An aspartate on a helix of ribonuclease VapC from Microbacterium marks this site, offering a binder both a negative charge and a backbone hydrogen bond partner. The binder is a 76-residue helical minibinder. All structures and binding outcomes here are computed, and none is measured at the bench.

Target sequence: MIYLDTSAAAKALIDEDGSDPVRRLFADGTAFISSKLLAVELHAVADRRMISADAAQELLDRVALVALNDGILDEAVSMHSGLRTLDALHLATAVRLKDVVTGILTFDTELADAAARQDIRAVVA

Starting binder: GRAELVELLQDIAMAILTNLARHFFGDRRLVVEPGNLDEVLAILQRRADETLTDKRKRQFYRYYNIAAAAVEEINQ

Modelled complex:
Amino acid sequence: MIYLDTSAAAKALIDEDGSDPVRRLFADGTAFISSKLLAVELHAVADRRMISADAAQELLDRVALVALNDGILDEAVSMHSGLRTLDALHLATAVRLKDVVTGILTFDTELADAAARQDIRAVVA
Amino acid sequence: GRAELVELLQDIAMAILTNLARHFFGDRRLVVEPGNLDEVLAILQRRADETLTDKRKRQFYRYYNIAAAAVEEINQ
């Protein structure tokens, strides 16, 4: 499965540069996995952009969302990634899911670089 | 140890099966819990085989097979 962060999910929700390739991956039936944090973040994006909650939820229904737990929180602290808090939680989630994650789709270069240091390759959309 | 591995596999299976119910069948009322994983696997497999086109069935089974493997490992 491909780990999906908020920057990439927002591309599928909003029509901007990079949106078409992300939407094509969804249309091709790419198996996406992420944290339940994505649900909170993508609804916040929709609110700020005046996009319907239904559109955000329709996108979220296409992504397997893993619950945040103490193991993920402990991993995020111990990794010392230097990332912002939410990005550190996404990285820790992706690392715990390494056995099912074959890559990460993100437009955040700091997250992509940190994932590469954990042997999680960036997917080119 | 084993308890932490089972918890991880349960979380993966619940995430995937919830996604399959919502995405392929529009079913937001199906509750997926650690105690019903085998039942949900059987329900969703039957719905997929009976209602989905060949193209959508291939997309469904990309997810389903990962969840089924996780549940099989839990049950060993």

That aspartate is target Asp61. The binder's first helix passes it and the neighbouring target strand, Ala64 to Val66, while its third helix meets target Met1 and the stretch from Asp28 to Phe32. Every swap is in the binder, and each candidate is built on the best design so far, initially the starting binder.

## Candidate 1: Arg22Tyr

Arg22, on the first helix, rests against target Asp61. With tyrosine here, predicted binding goes down sharply. No reliable bound arrangement emerges. Arginine's positive charge may suit the aspartate in a way that a neutral ring cannot.

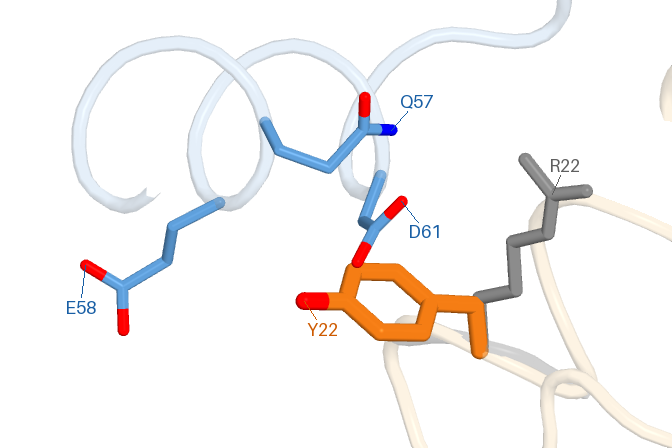
Arg22Tyr overlaid on the earlier pose near target Gln57, Glu58 and Asp61, with the old side chain gray, the new one orange and target residues blue. In every panel, a dashed line is a polar contact in that particular model; only those that persist from model to model count as bonds in the text.

## Candidate 2: Ala15Tyr + Asn19Leu

On the first helix, Ala15 lies against target Ala64, Leu65 and Val66, while Asn19 touches target Val63 and Ala64 and hydrogen-bonds to the Asp61 backbone. This candidate greatly underperforms the best design so far in modelled binding. Its placement is uncertain. Crowding by tyrosine, loss of the hydrogen bond, or both could be responsible.

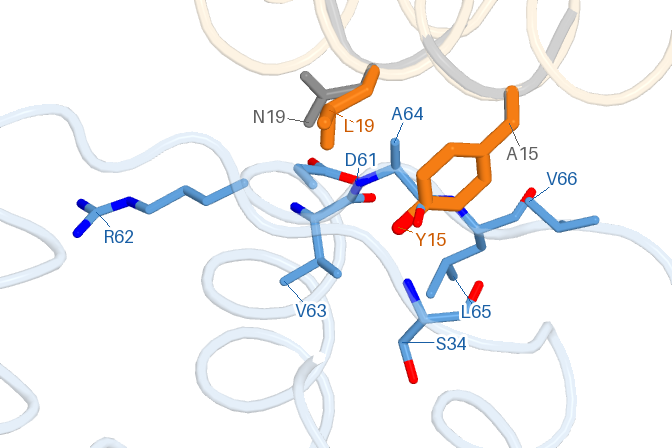
Ala15Tyr + Asn19Leu overlaid on the earlier pose, beside target Asp61 through Val66.

## Candidate 3: Arg22Gln

Glutamine replaces the arginine lying against target Asp61. The binder is predicted to stick less well than the best design so far, and no dependable pose is found. Glutamine is polar but shorter and uncharged, so polarity alone seems insufficient here.

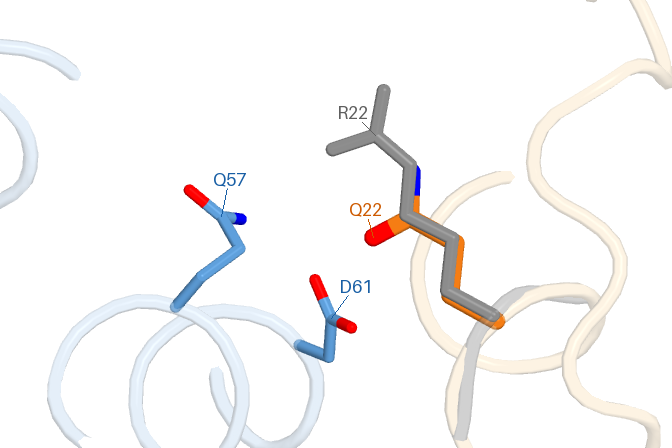
Arg22Gln beside target Gln57 and Asp61.

## Candidate 4: His23Arg

His23, on the first helix, touches target Arg62. The swap is expected to lower affinity. The new contacts cannot be assigned with confidence, but repulsion between the two arginines is a plausible cause.

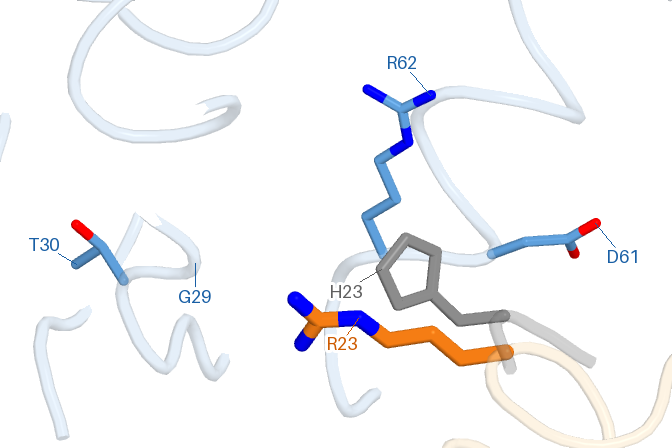
His23Arg near target Gly29, Thr30, Asp61 and Arg62.

## Candidate 5: Arg22His + Arg28Phe

Arg22 leans on target Asp61, and Arg28, in a binder loop, forms a salt bridge with it. Predicted affinity drops steeply. The binder has no convincing placement. Removing positive charge around the aspartate probably hurts, though neither swap's share is isolated.

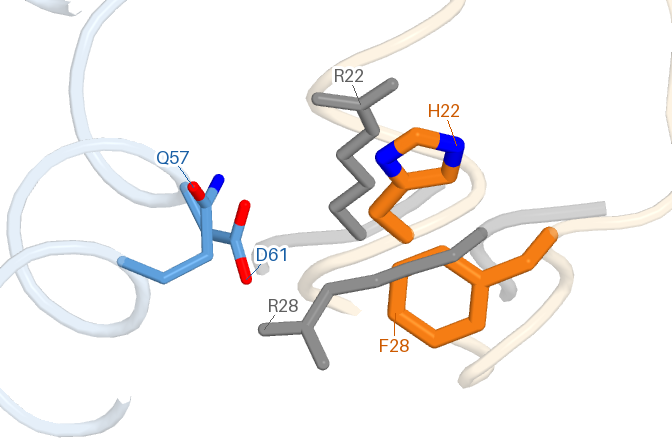
Arg22His + Arg28Phe near target Gln57 and Asp61.

## Candidate 6: Ile12Phe

Ile12, on the first helix, makes a hydrophobic contact with target Leu97. With phenylalanine, computed binding falls a long way. No trustworthy pose results. Both side chains are nonpolar, so the ring's size or shape is the likelier problem.

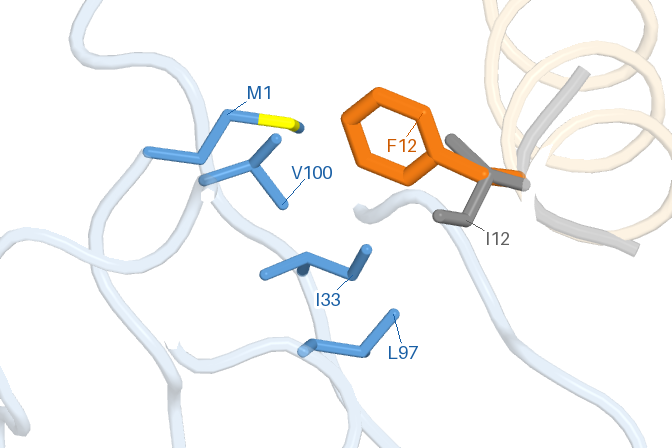
Ile12Phe among target Met1, Ile33, Leu97 and Val100.

## Candidate 7: Asn19Ser

Asn19 hydrogen-bonds to the backbone of target Asp61 and touches Val63 and Ala64. The serine variant far outperforms the best design so far in predicted binding and is carried forward. Ser19 keeps the hydrogen bond and gives up the packing. A smaller polar group may let the helix settle more comfortably against the target.

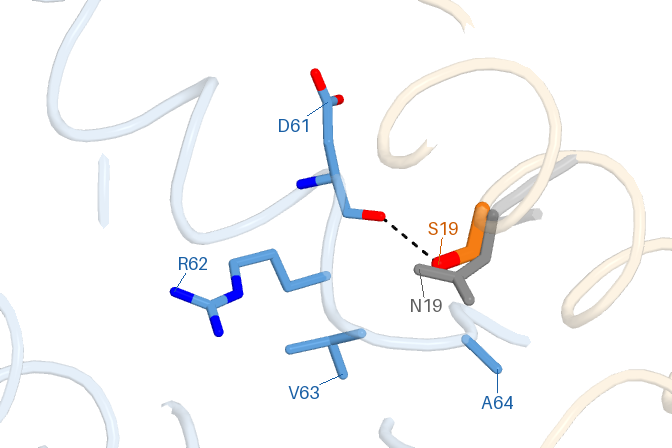
Asn19Ser beside target Asp61, Arg62, Val63 and Ala64.

## Candidate 8: Gln59His + Ile66Val

On the third helix, Gln59 now hydrogen-bonds to the backbone of target Ala27 and touches Gly29, while Ile66 meets target Met1. The binder bearing both swaps is modelled to stick better than the best design so far, and both are kept.

His59 bonds to the backbone of target Asp28 and rests against Asp28 and Gly29. Val66 retains target Met1 and adds Val100. Elsewhere, binder Ile16 gains contact with target Ala64, and binder Arg62 settles against target Gly29. This suggests a closer overall fit, which cannot be credited to either swap alone.

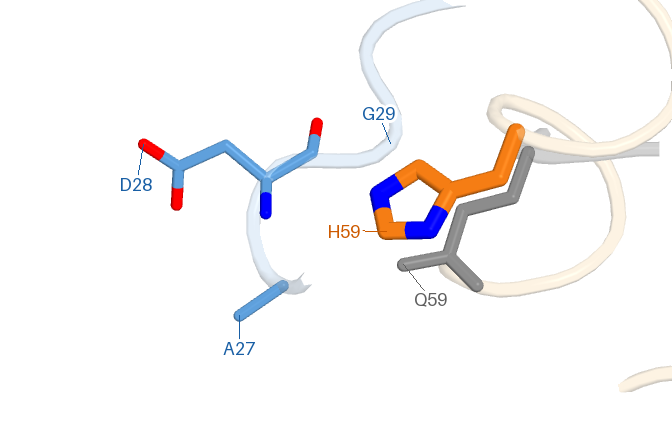
Gln59His beside target Ala27, Asp28 and Gly29.

## Candidate 9: Leu5Arg

Leu5, early in the first helix, has no consistent target contact. Arginine is expected to raise affinity, and it joins the best design so far. Arg5 forms a salt bridge with Asp99 in a target loop, probably extending the interface through its reach and complementary charge.

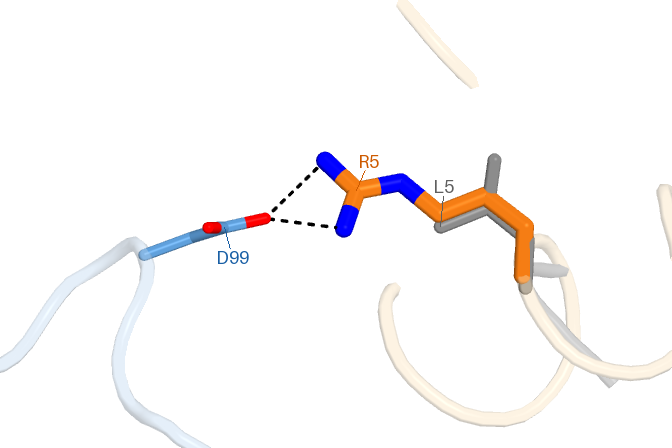
Leu5Arg near target Asp99.

## Candidate 10: Arg5Val + Arg22Pro

Arg5 pairs with target Asp99, and Arg22 lies against target Asp61. Predicted affinity for this variant goes down. Val5 makes no lasting contact, Pro22 still touches Asp61, and binder Ser19 loses its hydrogen bond. The missing salt bridge and proline's tendency to distort helices could both contribute.

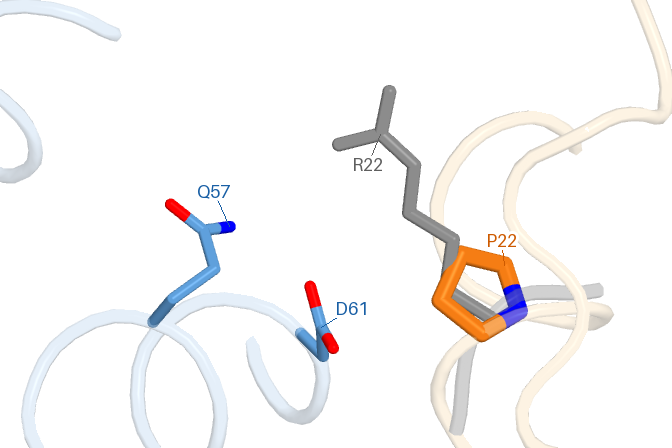
Arg22Pro beside target Gln57 and Asp61.

## Candidate 11: Arg58Lys

Arg58, on the third helix, has no regular partner on the target. With lysine, modelled binding stays about the same, and the swap is not kept. Lys58 also lacks a partner, so a like-charged replacement here probably changes little.

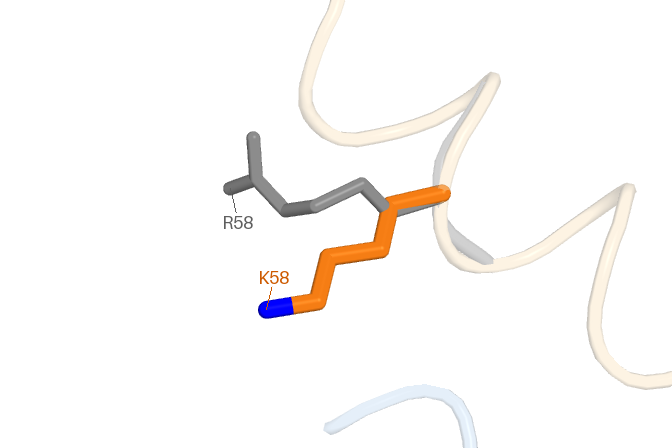
Arg58Lys, with no target residue near enough to draw.

## Candidate 12: Ala15Leu

Ala15 faces the target strand at Ala64, Leu65 and Val66. The leucine variant falls far short of the best design so far in computed binding. It cannot be placed reliably, which suggests that the strand leaves room for little more than a methyl group.

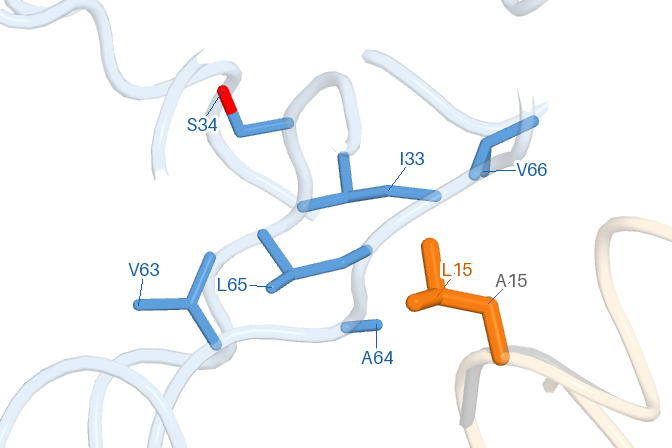
Ala15Leu overlaid on the earlier pose, near target Ile33, Ser34 and Val63 through Val66.

## Candidate 13: Ser19Arg

Ser19 hydrogen-bonds to the backbone of target Asp61. With arginine, the binder is predicted to hold on far more weakly than the best design so far. Arg19 touches target Val63 and Ala64 but lacks the hydrogen bond, and binder Ile16 loses contact with Ala64. The long side chain may push the helix away.

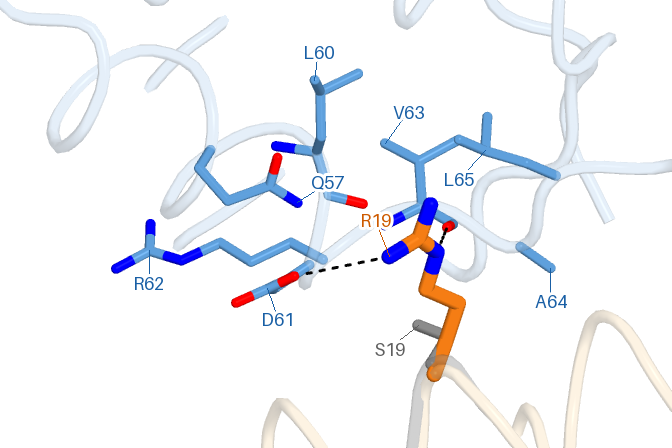
Ser19Arg among target Gln57 and Leu60 through Leu65.

## Candidate 14: Arg5Tyr + His23Asp

Arg5 bridges to target Asp99, and His23 rests on target Arg62. Together these swaps are expected to lower affinity greatly. Tyr5 only grazes Asp99, while Asp23 contacts target Asp61 and Arg62. The lost salt bridge and repulsion from Asp61 may outweigh any attraction to Arg62.

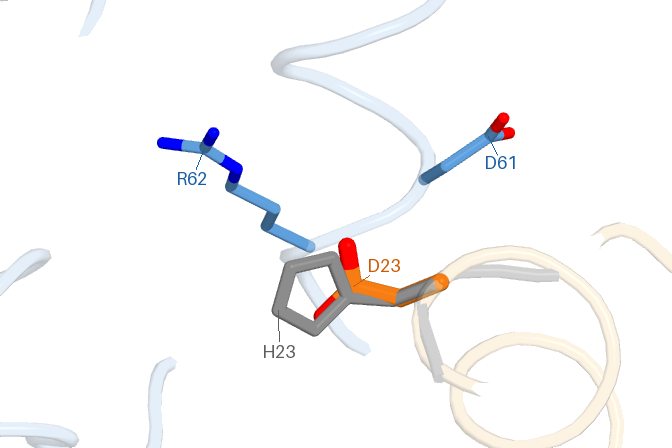
His23Asp beside target Asp61 and Arg62.

## Candidate 15: Arg22Tyr + His23Ala

Arg22 and His23 touch target Asp61 and Arg62, respectively. Predicted affinity declines. Tyr22 and Ala23 keep those partners, so the contacts alone do not explain the result. Lost positive charge may contribute, consistent with Arg22Tyr alone.

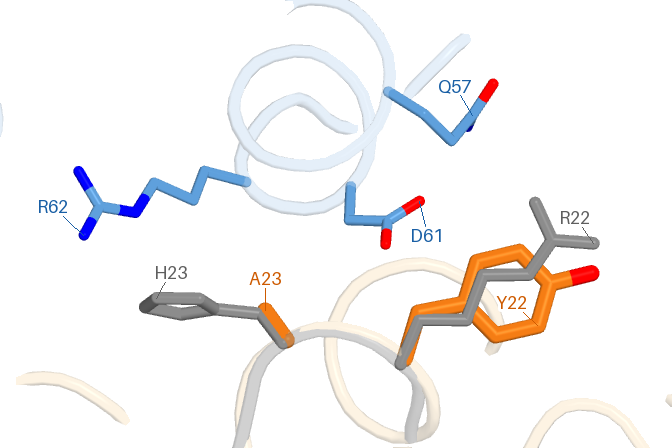
Arg22Tyr + His23Ala near target Gln57, Asp61 and Arg62.

## Candidate 16: Ala15Ile

Isoleucine replaces the alanine nestled against target Ala64, Leu65 and Val66. Computed binding goes down heavily. No credible bound arrangement appears, and as with leucine, excess bulk is the likely cause.

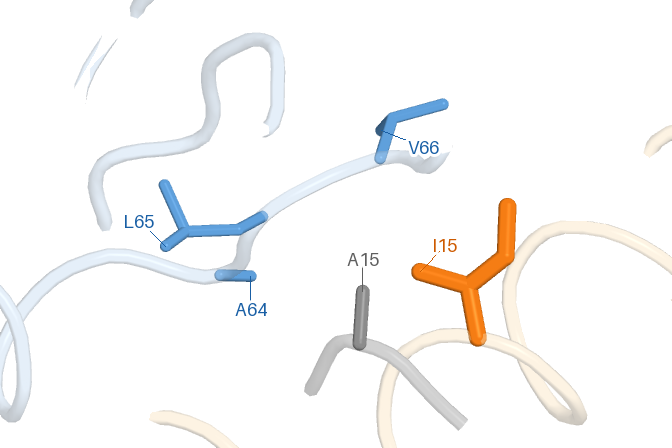
Ala15Ile beside target Ala64, Leu65 and Val66.

## The resulting design

Candidate 9 is the overall best. It carries Leu5Arg + Asn19Ser + Gln59His + Ile66Val, has a confidently modelled interface, and is predicted to bind far better than the start.

Final binder: GRAERVELLQDIAMAILTSLARHFFGDRRLVVEPGNLDEVLAILQRRADETLTDKRKRHFYRYYNVAAAAVEEINQ

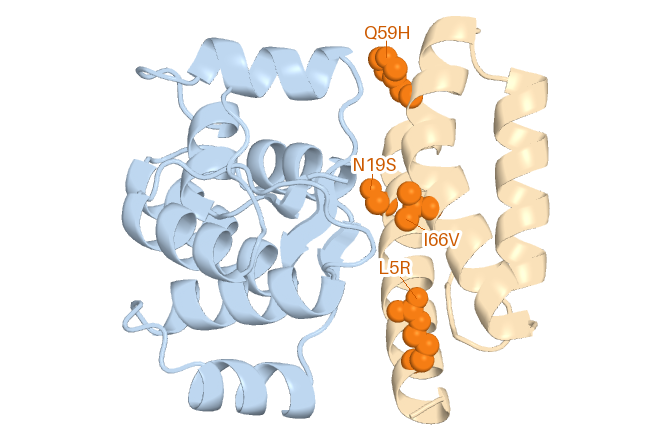
The whole final complex, with the target pale blue, the binder pale orange and side chains that differ from the start as orange spheres.

## What this target wants

The predictions favor small side chains where the binder's first helix meets the target strand: alanine at 15, and serine at 19 for the hydrogen bond to the target Asp61 backbone. Binder Ile12 supplies hydrophobic contact with target Leu97 and Val100, as binder Ile16 does with target Met1 and Ala64.

They also favor arginine near the target's acids, at binder position 5 for Asp99 and 22 for Asp61. Binder Arg28 bridges to Asp61 too, though it is never varied alone. Histidine remains the preferred residue at 23, beside target Arg62.

On the third helix, His59 and Val66 are favored as a pair, the first bonding to target backbone and the second meeting a hydrophobic patch. Binder Arg62 and Tyr63, both untested, add hydrogen bonds to the target backbone, and the tyrosine also lies against target Met1 and Ala31.

The predictions argue against bulk at binder positions 15 and 19, phenylalanine at 12, arginine and possibly aspartate at 23, and removing the positive charges that face the target's aspartates.